# Mutating a nanobody against nascent polypeptide-associated complex protein

The target, nascent polypeptide-associated complex protein: MFGGGGMNPRKMQQMMEQMGIDVDELDATEVVISLDDGTEVVFSDPDVTKMDARGQETYQVLGDPVERDAADAIEAAPADDSDDTDDDDAIPQGDVDIVVQRASVPEDEAREALEAADGDLAAAIDHVDE

The starting nanobody: QVQLQESGGGLVQAGGSLRLSCAASGRTDSLKLLGWFRQAPGKEREFVAAVLLVLDLTYYADSVKGRFTISRDNAKNTVFLQMNSLKPEDTAVYYCAGIEVPTRRKRLYMTDYWGKGTQVTVSS

Predicted complex (target, then binder):
Amino acid sequence: MFGGGGMNPRKMQQMMEQMGIDVDELDATEVVISLDDGTEVVFSDPDVTKMDARGQETYQVLGDPVERDAADAIEAAPADDSDDTDDDDAIPQGDVDIVVQRASVPEDEAREALEAADGDLAAAIDHVDE
Amino acid sequence: QVQLQESGGGLVQAGGSLRLSCAASGRTDSLKLLGWFRQAPGKEREFVAAVLLVLDLTYYADSVKGRFTISRDNAKNTVFLQMNSLKPEDTAVYYCAGIEVPTRRKRLYMTDYWGKGTQVTVSS
């Protein structure tokens, strides 16, 4: 029986290209989907396929995702930035920079949010993102 | 692991119509394209029509444009081929085909699935 496959893979690829369908496999190490409630869906080492057809791009992500809070992601990448903080009421610039980067807000707003949240980064980010 | 089952073939007079149906079952979430090919006696299998499932875009061979319409029932993973204004040249075995795009870790090429085919015969 000669019923295997049906088409040569090169011929199938040429047909897809003639239709204007571009398929690319991306060598992604991670995909993070940031949700509006402050959680993240994280795919480690996923299979990512990009498809472009008639000017519309889609990305398919296959893997075993886990959910995490955005604050845990910041803590899970600890630089050597944990100096002992004395009873200083000043907000560390590092924390301000994290809120600016994470919430896409000006430094003044990030500092104000941290003060309102008593230095809690996750609460400050959530407070600003409302 | 994808199974495709065609139905709706038969004998019809030239100028007539037929509607083919293809039900996809099994692990269908990886399919990107679902459609129809045909093979006349002594000829190579040729593309007829397909749907790109993620964007619901339709594609047709030039020889059938304006006469054939592909559609789908999303709830049942079924595609239909409405064939109008049939000609004796449309006589062939019609195959449902599904195309899965490989992932970078598991395969280097596209994987295709085929039904067993349904005969369409157009008498002059």

The site combines a methionine-rich helix (target Met12, Met15, Met16, Met19), strands bearing Ile21, Val23, Met51 and Gln60, and an acidic patch around Asp45 and Asp47. The nanobody covers it with framework residues and its three binding loops, CDR1 to CDR3. Numbering is sequential along each chain, not by an antibody scheme.

All structures and binding outcomes here are predictions, with no affinity measurements behind them. Each round mutates the parent sequence, meaning the best nanobody so far, and is compared with it.

## Round 1

Q: Binder Leu55 and Tyr59, in CDR2, rest on target Gln56 and Thr58 and on Met19, Ile21 and Arg54, respectively; CDR3's Tyr109 touches target Pro9. What follows from phenylalanine in place of both Leu55 and Tyr109, with arginine in place of Tyr59?

A: The variant ranks lower and is dropped. It has no reliable pose. Arginine may suit neither the hydrophobic patch nor the like-charged Arg54, but no mutation is isolated.

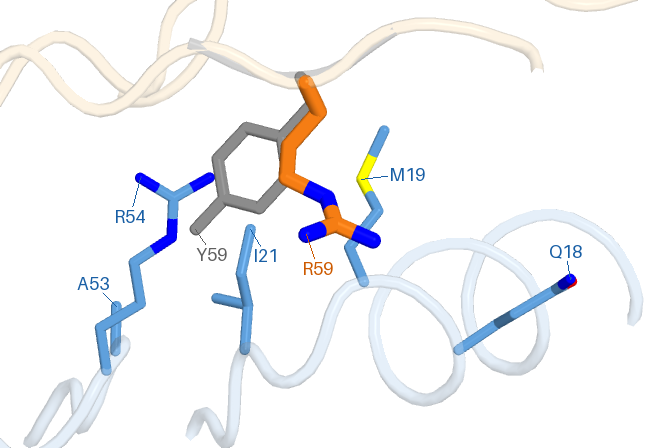
Arginine in place of Tyr59, overlaid on the parent's pose near target Met19, Ile21 and Arg54, with the old side chain gray, the new orange and target residues blue. Each close-up shows one of several predicted models, with close polar atoms joined by dashes; the text counts only contacts that most of the models share.

## Round 2

Q: CDR2's Leu52 sits against target Ile21 and Met51. How does methionine in place of Leu52 fare?

A: It is predicted to impair binding, so leucine stays. The model cannot place the variant confidently. Both residues are hydrophobic, suggesting that leucine's compact, branched shape matters.

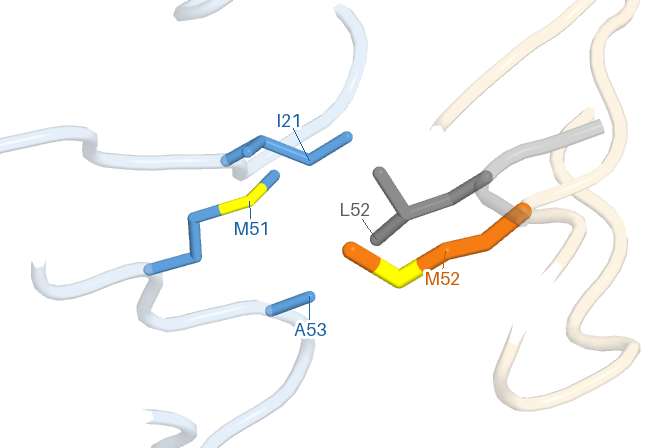
Methionine in place of Leu52, with target Ile21, Met51 and Ala53.

## Round 3

Q: In CDR1, Asp29 grazes target Gln60, while Lys32 hydrogen-bonds to it and touches Met51. CDR3's Asp112 skims target Gly5, Gly6, Met7 and Met12. What about glycine in place of Asp29, arginine in place of Lys32 and tryptophan in place of Asp112?

A: The modelled interaction gets weaker, and the parent sequence stands. With three mutations and an uncertain pose, the cause is unclear.

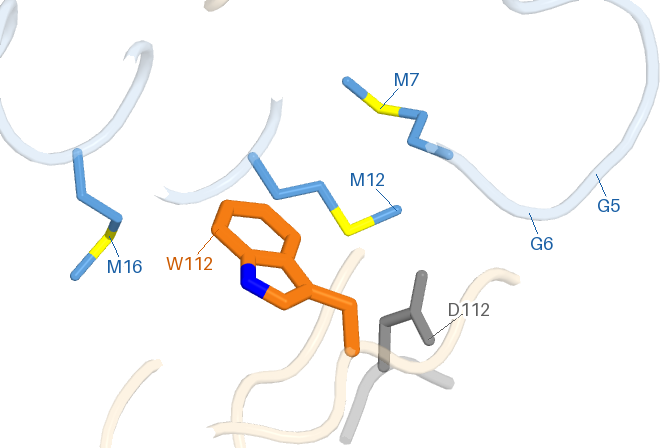
Tryptophan in place of Asp112, with target Gly6, Met7 and Met12.

## Round 4

Q: CDR3's Ile99 leans on target Met12. What does asparagine in place of Ile99 do?

A: This variant is less likely to bind, by the model, and is set aside. No dependable pose emerges. A polar amide is probably a poor partner for methionine's greasy side chain.

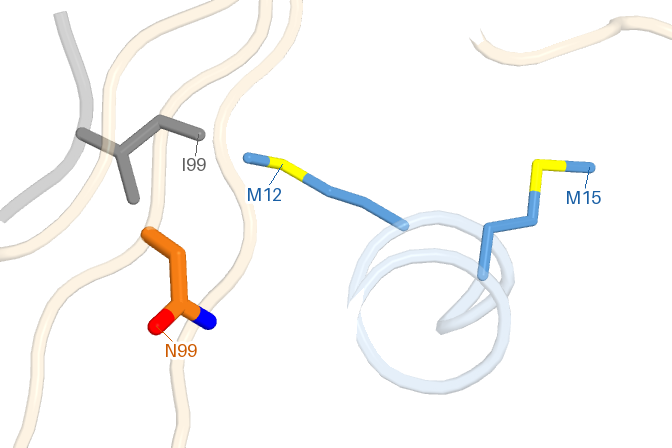
Asparagine in place of Ile99, with target Met12 and Met15.

## Round 5

Q: CDR2's Leu57 lies against target Ala53 and Arg54. What happens with tyrosine in place of Leu57?

A: The variant ranks higher and becomes the parent sequence. Tyrosine keeps both partners and adds target Gln56, probably because its ring covers more of this partly polar surface. Elsewhere, binder Thr103 gains a hydrogen bond to target Asp47 and binder Asp112 one to the Met7 backbone, while binder Arg104 loses its salt bridge to Asp27.

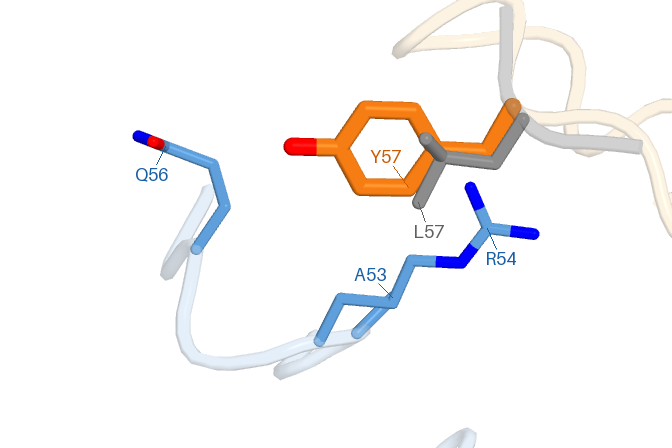
Tyrosine in place of Leu57, with target Ala53, Arg54 and Gln56.

## Round 6

Q: Binder Asp112 now bonds to the backbone of target Met7 and touches Met12. How does tryptophan in place of Asp112 fare alone?

A: It is computed to be strongly unfavorable and is not kept. The pose is unresolved. The large indole may crowd the target helix and its preceding loop.

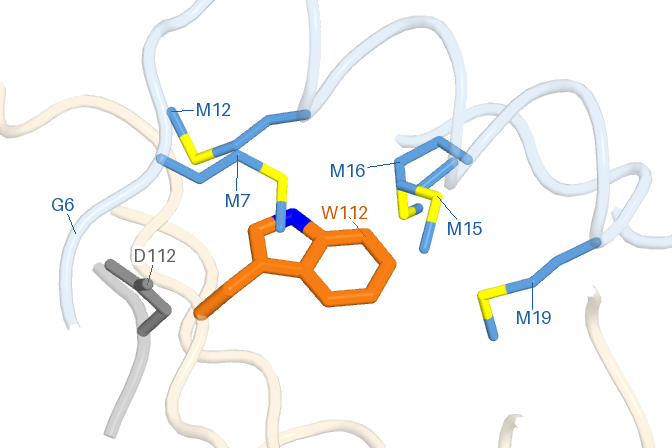
Tryptophan in place of Asp112, with target Met7, Met12, Met15 and Met16.

## Round 7

Q: In CDR2, Val54 touches target Thr58; Tyr57 covers Ala53, Arg54 and Gln56; and Tyr59 meets Met19, Ile21 and Arg54. What comes of threonine in place of Val54, asparagine in place of Tyr57 and phenylalanine in place of Tyr59?

A: The variant ranks far lower and is discarded. It lacks a trustworthy pose. Losing the ring at 57 plausibly costs packing, though either other mutation could contribute.

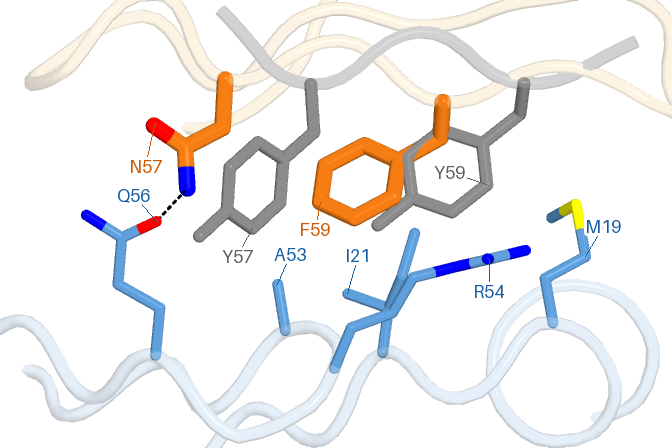
Asparagine in place of Tyr57 and phenylalanine in place of Tyr59, with target Met19, Ile21, Arg54 and Gln56.

## Round 8

Q: CDR2's Ala50 just reaches target Met19, Leu52 touches Met51, and Tyr59 rests on Met19, Ile21 and Arg54. What about methionine in place of Ala50, valine in place of Leu52 and aspartate in place of Tyr59?

A: The modelled interaction gets much weaker, so none is retained. The variant cannot be positioned reliably. A shorter residue at 52 and a charge at 59 may both undermine hydrophobic packing.

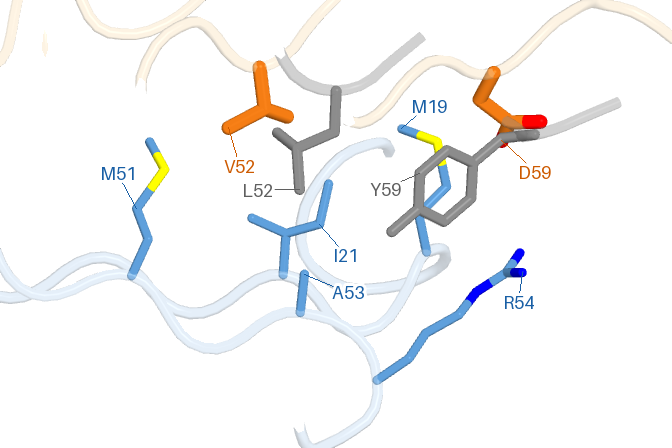
Valine in place of Leu52 and aspartate in place of Tyr59, with target Met19, Ile21, Met51 and Arg54.

## Round 9

Q: Binder Tyr59 retains those partners, CDR3's Met110 touches target Gln13 and Met16, and Asp112 contacts Met7 and Met12. What follows from serine in place of Tyr59, leucine in place of Met110 and isoleucine in place of Asp112?

A: Together they are predicted to impair binding, and the parent sequence stays. The pose is uncertain. Serine may leave the patch under Tyr59 uncovered, but the mutations cannot be separated.

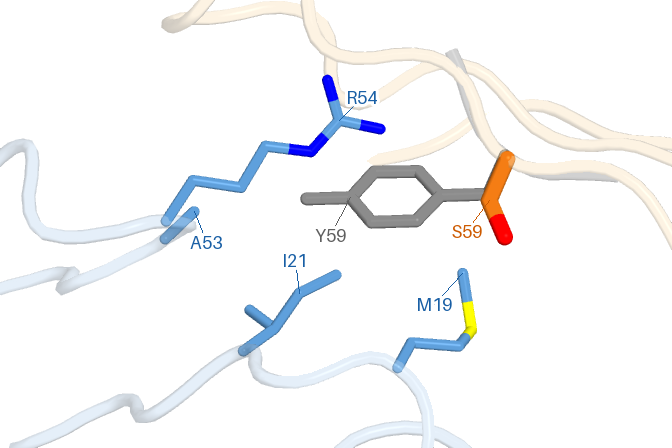
Serine in place of Tyr59, overlaid on the parent's pose near target Met19, Ile21 and Arg54.

## Round 10

Q: CDR2's Thr58 hydrogen-bonds through its backbone to target Arg54, while binder Met110 and Asp112 contact the helix as before. What happens with leucine in place of Thr58, isoleucine in place of Met110 and serine in place of Asp112?

A: The modelled interaction gets stronger, and all three carry forward. Leu58 keeps the backbone bond, Ile110 touches target Met12 and Gln13, and Ser112 only brushes Met7 and Met12. Binder Trp114 gains contact with Met12, and binder Arg105 a salt bridge to Asp47, while Thr103 loses its bond there. Closer hydrophobic packing around Met12 may explain the shared gain.

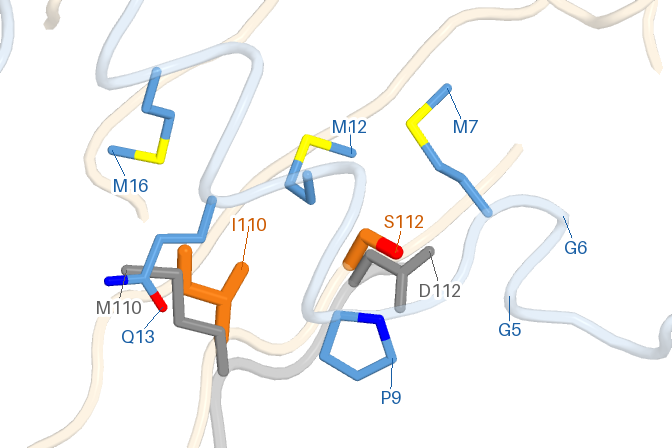
Isoleucine in place of Met110 and serine in place of Asp112, with target Met7, Met12, Gln13 and Met16.

## Round 11

Q: Binder Tyr57 covers target Ala53, Arg54 and Gln56, while Ile110 and Ser112 flank Met12. What about arginine in place of Tyr57, tryptophan in place of Ile110 and aspartate in place of Ser112?

A: By the model, this variant is much less likely to bind, and it is dropped. No convincing pose appears. Repulsion from target Arg54 or crowding at the helix could be responsible; earlier parent sequences tolerated aspartate at 112.

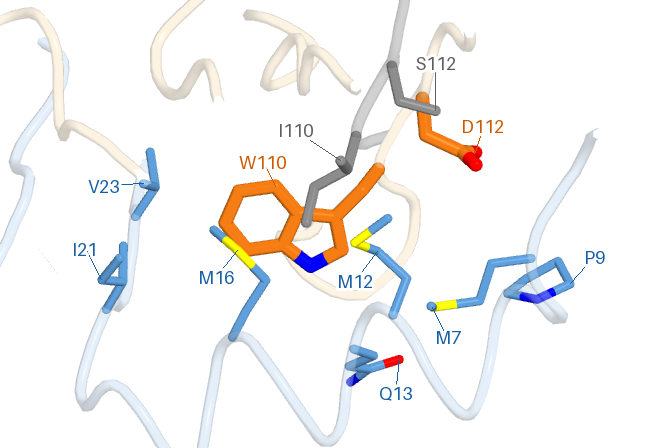
Tryptophan in place of Ile110 and aspartate in place of Ser112, with target Met12, Gln13 and Met16.

## Round 12

Q: Binder Lys32 contacts target Met51 and Gln60, Arg105 makes a salt bridge and a backbone bond to Asp47, and Tyr109 touches Pro9. What comes of asparagine in place of Lys32 and histidine in place of both Arg105 and Tyr109?

A: The combination is computed to be favorable and becomes the parent sequence. Asn32 keeps only Met51, His105 only the backbone bond, and His109 has no lasting partner. Binder Arg104 also loses its salt bridges to Asp45 and Asp47. However, binder Val101 gains contact with target Met16, and Thr103 with Glu25 and Asp47, so CDR3's fit may matter more than those charge pairs.

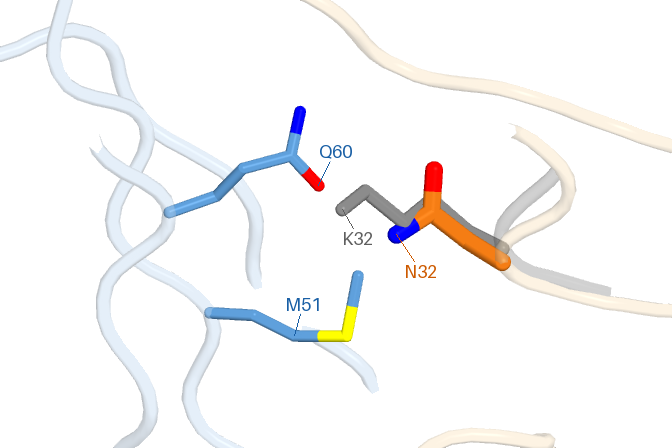
Asparagine in place of Lys32, with target Met51 and Gln60.

## Round 13

Q: CDR1's Asp29 now has no steady target partner. What does serine in place of Asp29 do?

A: The ranking is essentially unchanged, and aspartate stays. Serine makes no steady contact either, which probably explains the indifference.

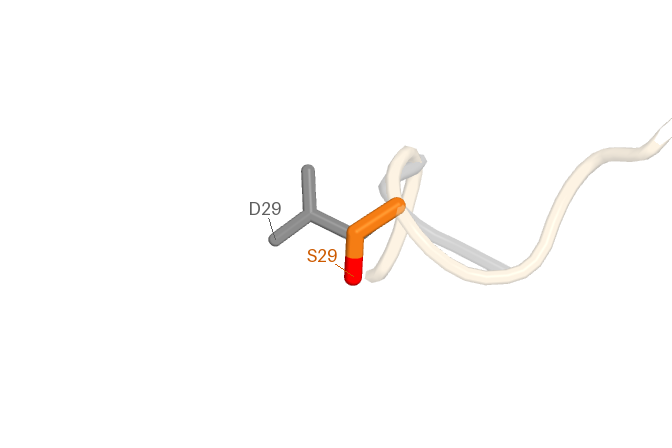
Serine in place of Asp29, with no target residue near enough to draw.

## Round 14

Q: CDR2's Asp56 has no stable partner. CDR3's Lys106 salt-bridges target Asp45 and hydrogen-bonds to Ala28, Pro46 and Asp47, while Ile110 touches Met12 and Gln13. What about glycine in place of both Asp56 and Lys106, with phenylalanine in place of Ile110?

A: The variant ranks lower and is not kept. Gly56 stays out of contact, and Phe110 adds target Met16. Gly106 trades lysine's network for a backbone bond to Glu25, and binder Thr103 loses contacts with target Asp47, Val48 and Thr49. Losing these anchors probably outweighs the added packing, though no mutation is isolated.

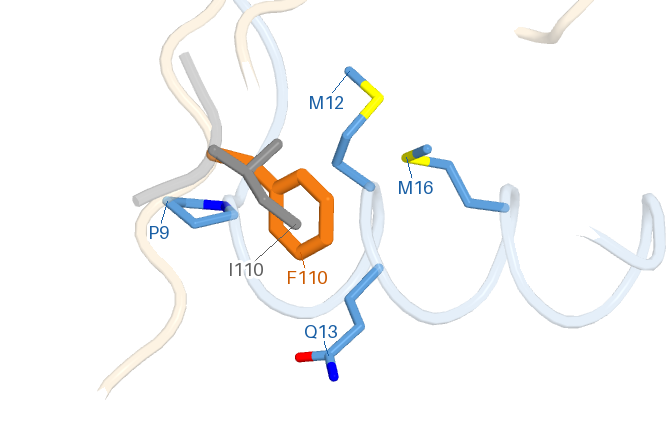
Phenylalanine in place of Ile110, with target Met12, Gln13 and Met16.

## Round 15

Q: Binder Ser112 lightly touches target Met7 and Met12. How does tryptophan in place of Ser112 fare?

A: It is predicted to impair binding severely, so serine remains. Tryptophan contacts target Met12, Met15 and Met16 and makes a backbone bond with Gly5, but the pose shifts. Binder Phe37 leaves Met7 and Met12 for Met19, and binder Leu33 loses Met16. The indole appears to win its contacts by displacing others.

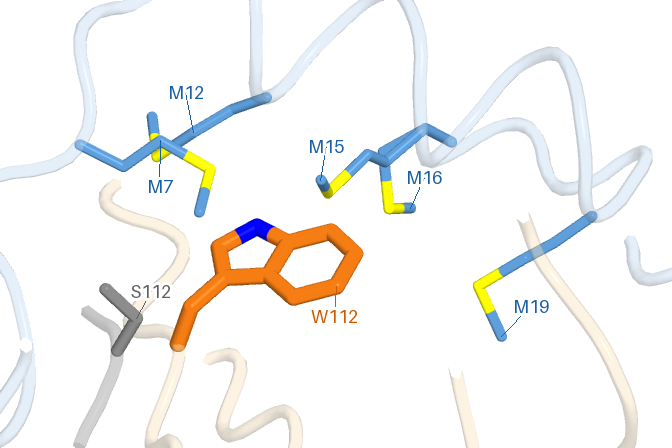
Tryptophan in place of Ser112, with target Met12, Met15 and Met16.

## Round 16

Q: CDR1's Ser30 has no steady partner, and CDR3's Pro102 grazes target Thr49, Gln60 and Leu62. What happens with isoleucine in place of Ser30 and valine in place of Pro102?

A: The pair is predicted to improve binding and is kept. Neither position changes its contacts. Binder Val101, however, gains packing against target Met51 and a backbone bond to Gln60, and binder Leu108 reaches Asp24. Removing proline may let CDR3 settle against the strands, though Ile30 could contribute.

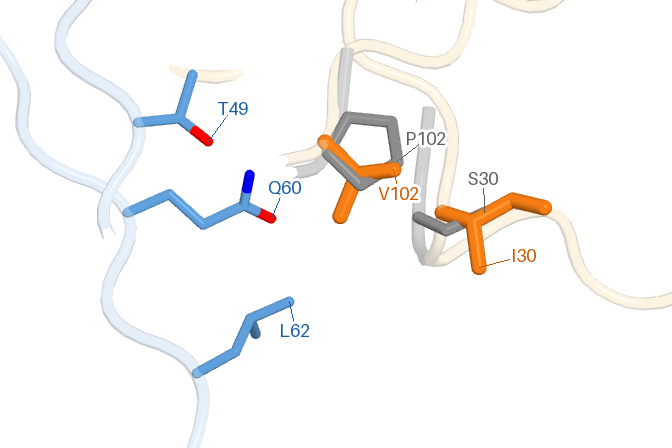
Isoleucine in place of Ser30 and valine in place of Pro102, with target Thr49, Gln60 and Leu62.

## What this target wants

The best design overall: QVQLQESGGGLVQAGGSLRLSCAASGRTDILNLLGWFRQAPGKEREFVAAVLLVLDYLYYADSVKGRFTISRDNAKNTVFLQMNSLKPEDTAVYYCAGIEVVTRHKRLHITSYWGKGTQVTVSS

It carries the mutations from rounds 5, 10, 12 and 16, ranks far higher than the start and has a confidently predicted interface.

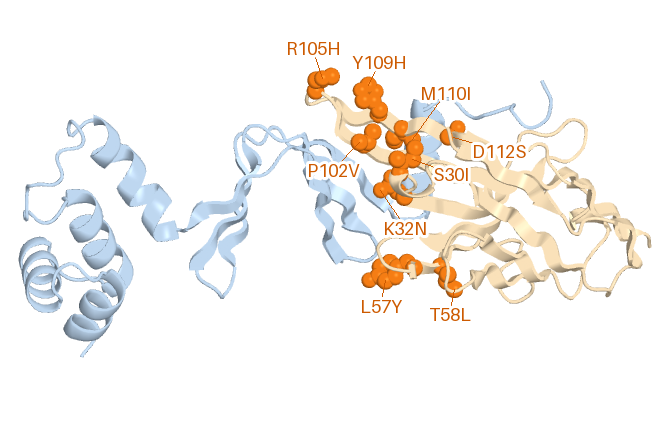
The final complex, target pale blue and binder pale orange, with side chains that differ from the start as orange spheres.

The predictions favor hydrophobic cover for the target's methionine-rich helix, supplied by binder Leu33, Phe37, Phe47, Ile99, Val101, Ile110 and Trp114. In CDR2, they favor branched Leu52 against target Met51 and tyrosine at 57 across Ala53, Arg54 and Gln56. Binder Tyr59 covers Met19 and Ile21; every variant replacing it ranks lower, although always with other mutations present.

Along the target's strands and acidic patch, the favored design uses hydrogen bonds from binder Val101, Thr103, His105 and Lys106. Lys106 also pairs with target Asp45, and binder Glu44 with Lys11, but some other salt bridges appear dispensable.

The predictions argue against asparagine at binder position 99, methionine at 52 and especially tryptophan at 112, where a small polar residue fits. Extra contacts do not appear to help when they displace the surrounding interface.